# Tuning a nanobody against an ATP synthase epsilon chain

The target is the ATP synthase epsilon chain from Bacteroidota: MSLQLQIITPEQVIFDAEVDSVVVPGKKGRFQILTNHAPIVSTLETGKIEIISRTNQPISLDKSLLELSPADDKVLVLNVTGGILEFNNNKCIILAD

The starting binder is a nanobody: QVQLVESGGGLVQAGGSLRLSCAVSGRTSSIAFVGWFRQAPGKEREFVAGISWKSGNMYVADSAKGRFTISRDNAKNSVYLQMDSLKPEDTALYYCAAQDASSYGSLASPDAFDYWGQGTQVTVSS

Modelled complex:
């Protein structure tokens, strides 16, 4: 099962694809969102967003800030200074700073 | 060391197809990611498509979406770029490049790639 993840900065949409999960730097610590997670709105701290994907479809990647995790090449990393996350009905939207 | 050798370039009419190959040799166990970049005259190198070495996760630039397909043959340590519906704007020198597992950097930035091939020319005539 997968969730739809969209990550947006003021300048552009930098990620929009189905993924397995996302790990974000919340105010009370890092937390993971999987499919069927309860609805949540959360403020993000400075840190890393980790995107875990095993898709068989190409992910669009243009002038991206995304990096490959040195620990696991199924994981993409985005460094953020903050933002807001909303999750509902298996769609995660992150407004990243 | 890692060596990358591209092949498959050439002259093709608009609307045609080409298949580029990148043979990867040497210490291939240290490779994290293999990508294709292209450079048109007077322009900077730009990301076209890439593939994670172990997982096989695939990535494409928006300009190539729906037209180019990246794949890997694990047995041959080779990465392929199938280019369909070619346009004159796709004319460029195409490079295969690889990131070492010890490197950090953007998957779409040439600066993050440690190993480069010599390039193969693709020319699309109208």
């Amino acid at each position: 099962m997968s969730l739809q993840l969209q990550i947006i900065t003021p300048e552009q949409v930098i990620f929009d694809a189905e993924v397995d999960s996302v790990v974000v730097p919340g105010k009370k610590g890092r937390f993971q969102i999987l499919t069927n997670h309860a609805p949540i709105v959360s403020t993000l701290e400075t840190g890393k967003i980790e995107i875990i994907s095993r898709t068989n479809q190409p992910i669009s990647l243009d002038k991206s800030l995304l990096e490959l995790s040195p620990a696991d090449d199924k994981v993409l990393v985005l460094n953020v200074t903050g933002g807001i996350l909303e999750f509902n009905n298996n769609k995660c939207i992150i407004l990243a700073d | 060391q890692v060596q990358l050798v591209e092949s498959g370039g050439g002259l093709v009419q608009a609307g045609g197809s080409l298949r580029l190959s990148c043979a990867v040799s040497g210490r291939t166990s240290s490779i994290a990611f293999v990508g294709w970049f292209r450079q048109a005259p007077g322009k900077e190198r730009e990301f076209v498509a890439g593939i994670s070495w172990k997982s096989g996760n695939m990535y494409v630039a928006d300009s190539a979406k729906g037209r180019f397909t990246i794949s890997r043959d694990n047995a041959k340590n080779s990465v392929y770029l199938q280019m369909d519906s070619l346009k004159p704007e796709d004319t460029a020198l195409y490079y295969c490049a690889a990131q070492d597992a010890s490197s950090y950097g953007s998957l779409a930035s040439p600066d993050a790639f440690d190993y480069w091939g010599q390039g193969t020319q693709v020319t699309v005539s109208s």

The site centers on the target's 57–70 loop, plus D73, K74 and nearby strand residues. The binder meets it mainly through CDR2, the adjoining framework and CDR3. Numbering is sequential along each chain, without an antibody scheme.

Every structure and binding effect here, however plausible, is computed rather than measured. Each mutant is compared with the parent sequence, the best design up to that point.

## 1. F33M

True or false: F33M strengthens predicted binding to the target.

False; it is essentially unchanged. In CDR1, F33 only grazes target L68. Flexible methionine packs against that leucine, and binder L107 gains contact with target L66, but neither brings a clear benefit. F33 stays.

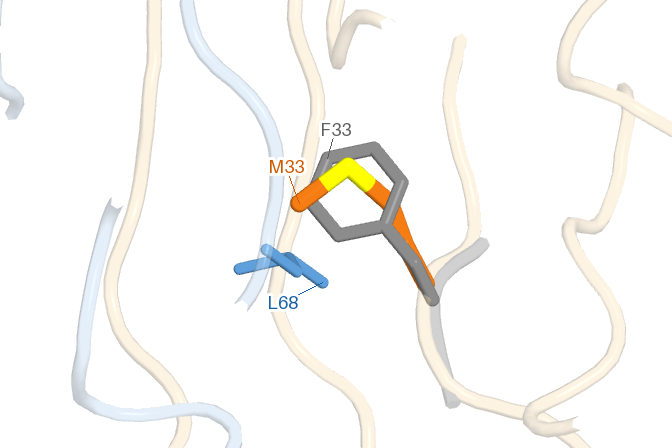
F33M beside target L68, with the old side chain gray, the new one orange and target residues blue. These views use one predicted model apiece and draw its polar contacts as dashes; the text follows the consensus of the predictions, so the two can differ.

## 2. S52Y

After the S52Y change, does predicted binding go down?

Yes, steeply. In CDR2, S52 rests against target D73 and hydrogen-bonds to its backbone. The mutant has no reliable modelled pose, but a tyrosine ring is plausibly too bulky for this close approach.

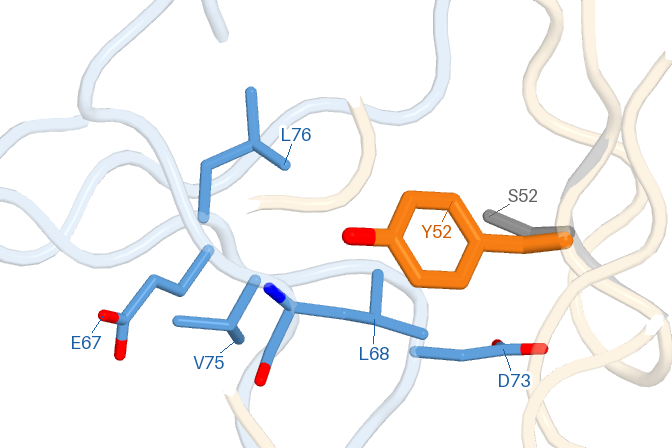
S52Y laid onto the parent's pose, with target E67, L68, D73, V75 and L76.

## 3. S55N

Suppose S55N were introduced. What would happen to binding?

It is predicted to weaken greatly. Also in CDR2, S55 hydrogen-bonds to both the backbone and side chain of target D73, and packs against D73 and K74. Asparagine can form hydrogen bonds too, yet the mutant cannot be placed confidently, leaving the cause unclear.

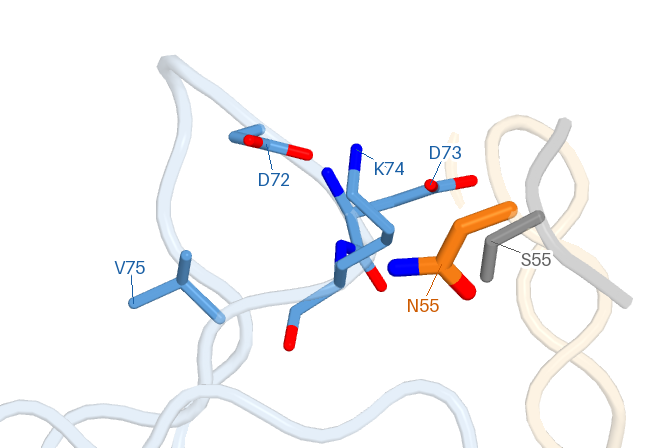
S55N laid onto the parent's pose, with target D72, D73, K74 and V75.

## 4. S52D

Is S52D predicted to be a gain-of-affinity change?

No, computed affinity falls sharply, and no dependable pose emerges. Aspartate replaces serine's neutral hydroxyl with a negative charge beside target D73, so repulsion is a reasonable inference.

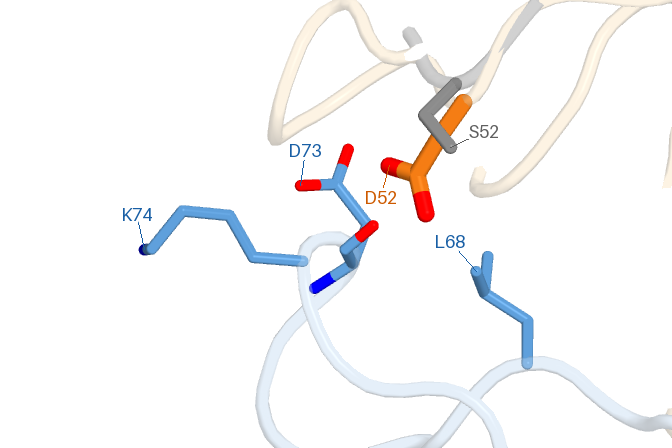
S52D laid onto the parent's pose, with target L68, D73 and K74.

## 5. S55Y

Is the S55Y mutant expected to bind more or less tightly than the parent sequence?

About equally. Tyrosine keeps the hydrogen bond from its own backbone to target D73 and still packs on K74. Serine's other contacts with D73 disappear, as does packing between binder D62 and target D62. Neither bulk nor loss of the serine hydroxyl therefore seems to explain the asparagine result. S55 stays.

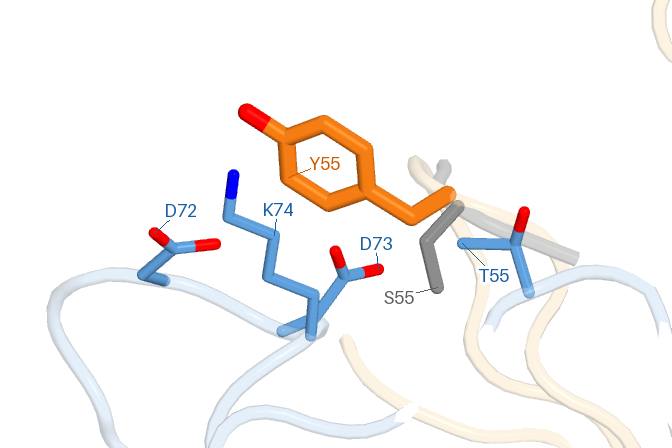
S55Y with target T55, D72, D73 and K74.

## 6. G105S

Is modelled binding diminished in the G105S mutant?

No; it is enhanced. In CDR3, G105 merely brushes target L66, E67 and L68, whereas S105 forms a backbone-to-backbone hydrogen bond with L68. Binder Y104 gains packing on target K48, E67 and S69, though binder L107 loses its contact with E67. Serine is less flexible than glycine and may steady the loop in a shape that fits. G105S enters the parent sequence.

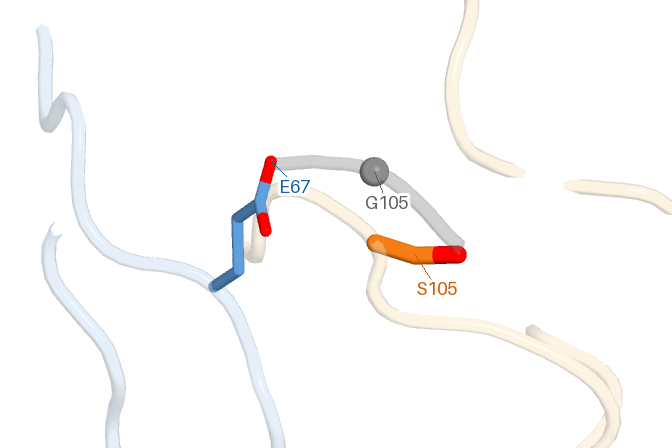
G105S beside target E67.

## 7. S105D

True or false: S105D strengthens predicted binding.

False; it gets weaker. The backbone bond to target L68 disappears, and aspartate sits near the like charge of target E67. Binder Y104 also loses its packing on target K48, E67 and V77. Repulsion probably unsettles this part of CDR3, and S105 stays.

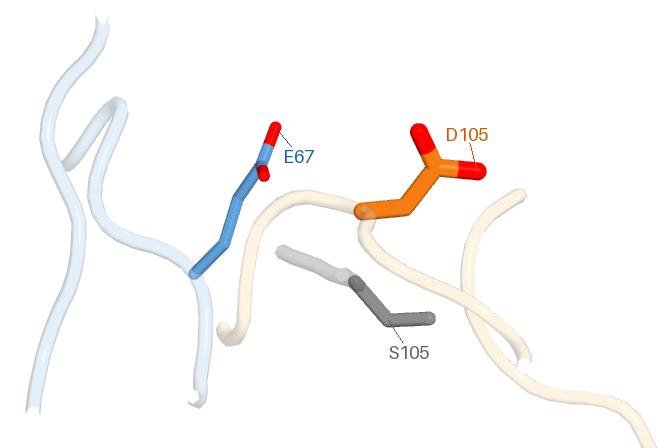
S105D beside target E67.

## 8. A32F

Does predicted binding go down after A32F?

Yes, it does. In CDR1, A32 makes only glancing contact with target L68 and D73, while phenylalanine packs on both and on S69 and P70. Elsewhere, binder M58 loses target Q57, and binder D62 trades a backbone hydrogen bond to target D62 for one to L61. The ring may gain its contacts by nudging the rest of the binder out of place.

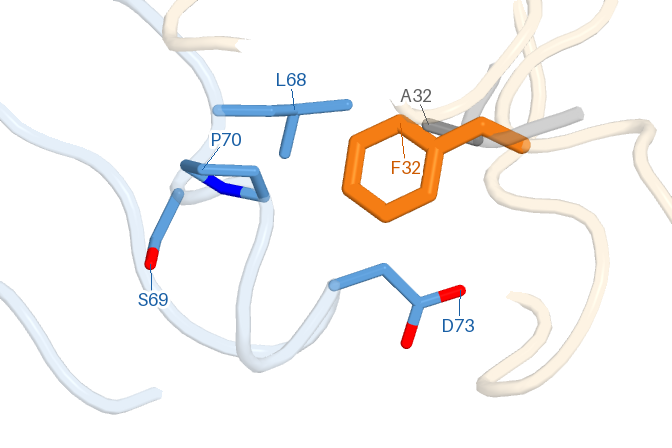
A32F with target L68, S69, P70 and D73.

## 9. S52A

Suppose S52 became alanine. What would happen to binding?

Little change is predicted. Alanine still packs on target D73 but cannot make serine's hydrogen bond to its backbone. Taken with the tyrosine and aspartate mutants, this suggests that being small and uncharged matters more here than the hydroxyl. The parent sequence keeps S52.

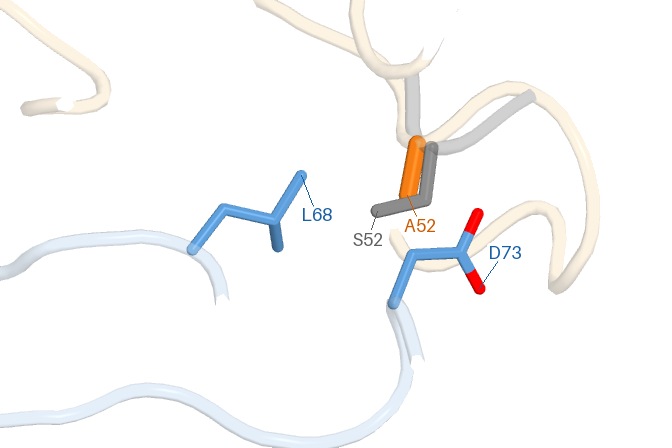
S52A with target L68 and D73.

## 10. A108R

Does A108R bring a gain in computed affinity?

No, it brings a large loss. In CDR3, A108 has no steady contact with the target, and the arginine mutant yields no trustworthy pose. A long, positively charged side chain may fit poorly near the target's 61–64 stretch, but there are no contacts to confirm this.

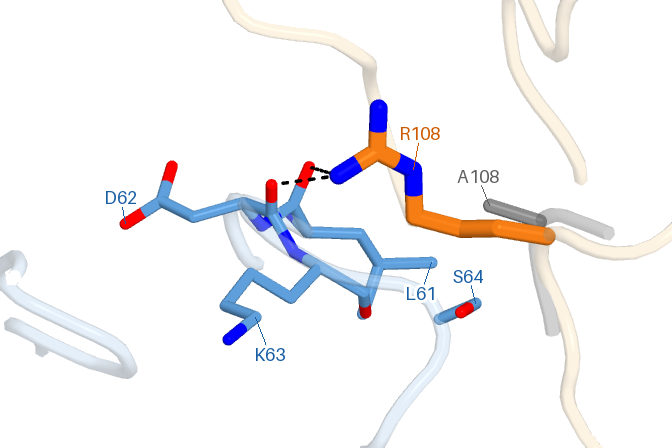
A108R with target L61, D62, K63 and S64.

## 11. S106D

Is the S106D mutant predicted to bind more or less tightly than the parent sequence?

Less tightly. In the parent's CDR3, S106 skims target S64, L66 and E67; aspartate does much the same and also grazes L65. Binder Y104 loses target K48, and binder D62 loses its backbone bond to target D62. Added negative charge near target E67 may be responsible, though such light contacts leave that uncertain.

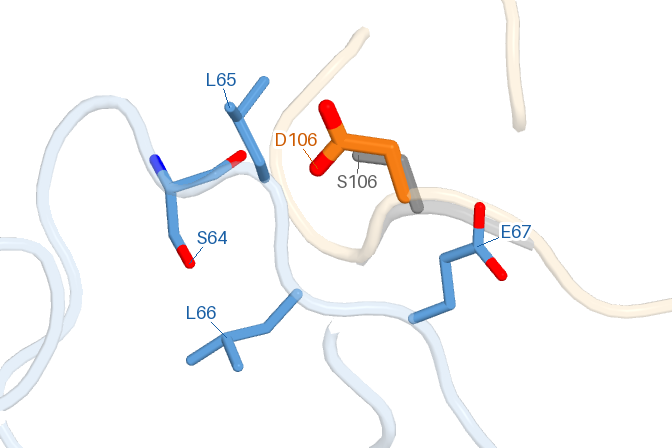
S106D with target S64, L65, L66 and E67.

## 12. L107I

Is predicted binding diminished by L107I?

No; it improves. Both side chains at this CDR3 position pack on target L61, L68 and L76, and both residues make a backbone-to-backbone hydrogen bond with L66. The contacts do not explain the gain, although isoleucine, which branches nearer the backbone, may fit this hydrophobic patch better. L107I joins G105S in the parent sequence.

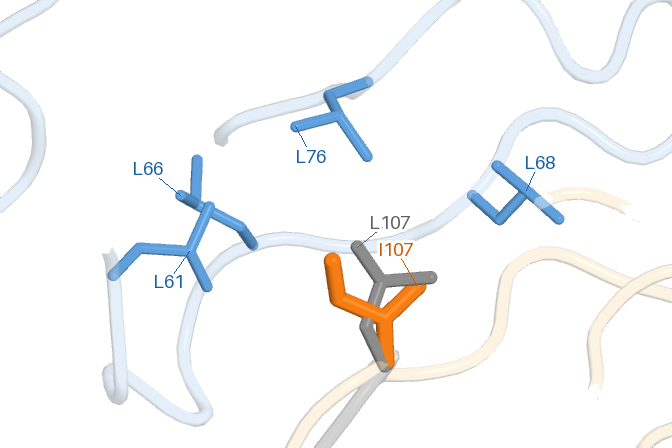
L107I with target L61, L66, L68 and L76.

## 13. N57R

True or false: N57R strengthens modelled binding.

False; it becomes far weaker. In CDR2, N57 hydrogen-bonds to the backbone of target S53. Arginine keeps that bond, adds one to the backbone of target T55, and packs on S53, R54 and I59. However, binder W53 loses its backbone bond to target D73, and binder S55 loses its packing on D73 and its bond to that residue's backbone. Accommodating arginine appears to loosen CDR2's hold there.

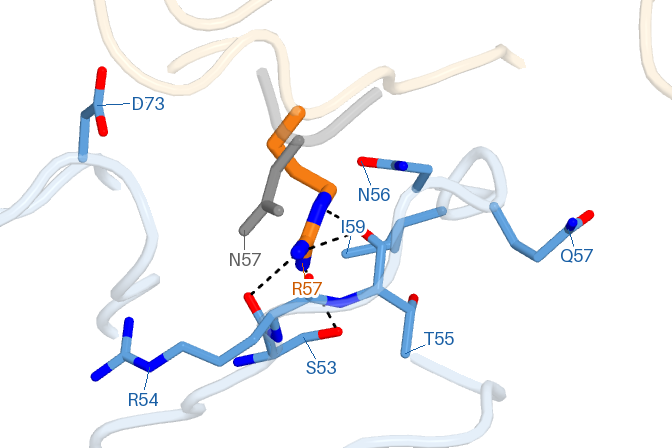
N57R with target S53, R54, T55, N56, Q57, I59 and D73.

## 14. A108V

Does predicted binding go down after A108V?

No, it goes up. A108 now lightly touches target D62, K63 and S64, and valine packs against them. The gain comes even though binder S106 loses a hydrogen bond to target S64, and binder I107 loses its bond to L66 and its packing on L76. Compact, neutral valine seems to fill a space that does not suit arginine. A108V is carried forward.

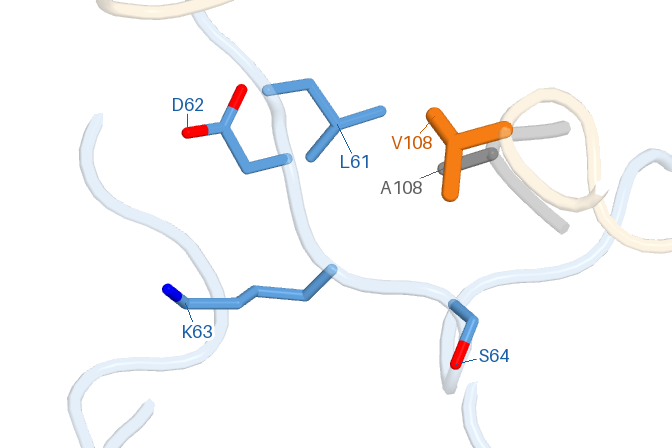
A108V with target L61, D62, K63 and S64.

## 15. N57R

Suppose N57R were introduced now that the parent sequence carries V108. What would happen?

Binding is again expected to weaken greatly. Arginine keeps asparagine's bond to target S53, adds one to T55, and packs on S53, I59 and K74. CDR3 even recovers its hydrogen bonds to target S64 and L66. Yet binder W53 and S55 again lose contacts with target D73, and binder M58 loses target Q57. The repetition supports the inference that disturbing CDR2 at D73 is costly.

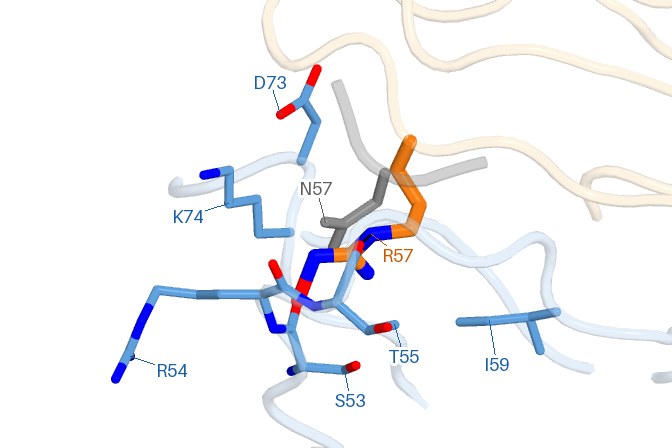
N57R with target S53, R54, T55, I59, D73 and K74.

## 16. S103G

Is S103G predicted to be a gain-of-affinity change?

No, computed affinity is about the same. Serine and glycine at this CDR3 position both just graze target L68 and P70, so the side chain apparently contributes little. S103 stays.

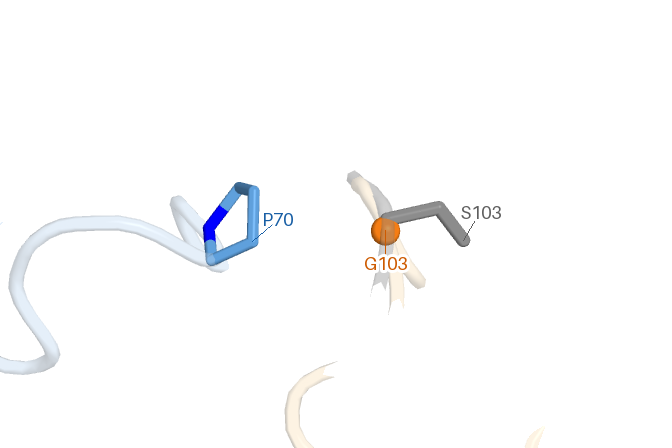
S103G beside target P70.

## What this target wants from a binder

The best design carries G105S + L107I + A108V. It is predicted to bind far better than the start, with moderate confidence in the modelled interface.

Its sequence is: QVQLVESGGGLVQAGGSLRLSCAVSGRTSSIAFVGWFRQAPGKEREFVAGISWKSGNMYVADSAKGRFTISRDNAKNSVYLQMDSLKPEDTALYYCAAQDASSYSSIVSPDAFDYWGQGTQVTVSS

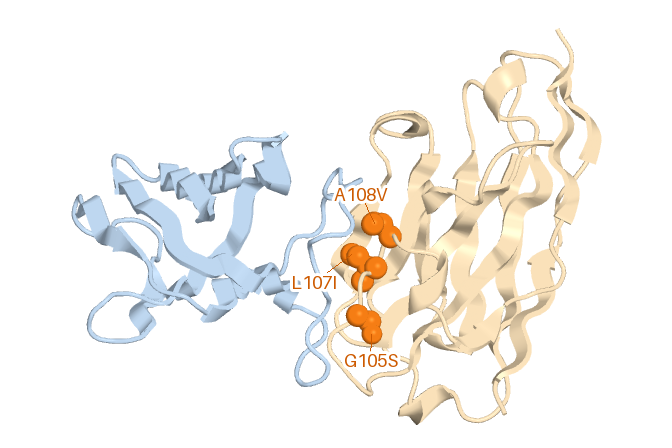
The final complex, with the target pale blue, the binder pale orange and side chains that differ from the start as orange spheres.

The predictions favor keeping binder residues 52–55 of CDR2 seated against target D73, with a small, uncharged side chain at 52 and asparagine rather than arginine at 57. Position 55 accepts serine or tyrosine, but not asparagine. Binder M58 and V60 pair their backbones with target I59 and L61, while binder Y59 packs on those residues and L76. These contacts persist from the start, though no mutant tests them directly.

In CDR3, the predictions favor serine at 105, bonded through its backbone to target L68, with binder Y104 spread over target K48, E67, S69, P70 and V77. Compact, branched hydrophobic side chains suit the positions beyond: isoleucine at 107 against target L61 and L68, and valine at 108 against target D62, K63 and S64.

They disfavor aspartate at binder positions 52, 105 and 106, near the target's acidic D73 or E67, along with aromatic bulk at 32 or 52 and arginine at 108. Extra contacts alone do not promise better predicted binding, especially when they displace existing ones.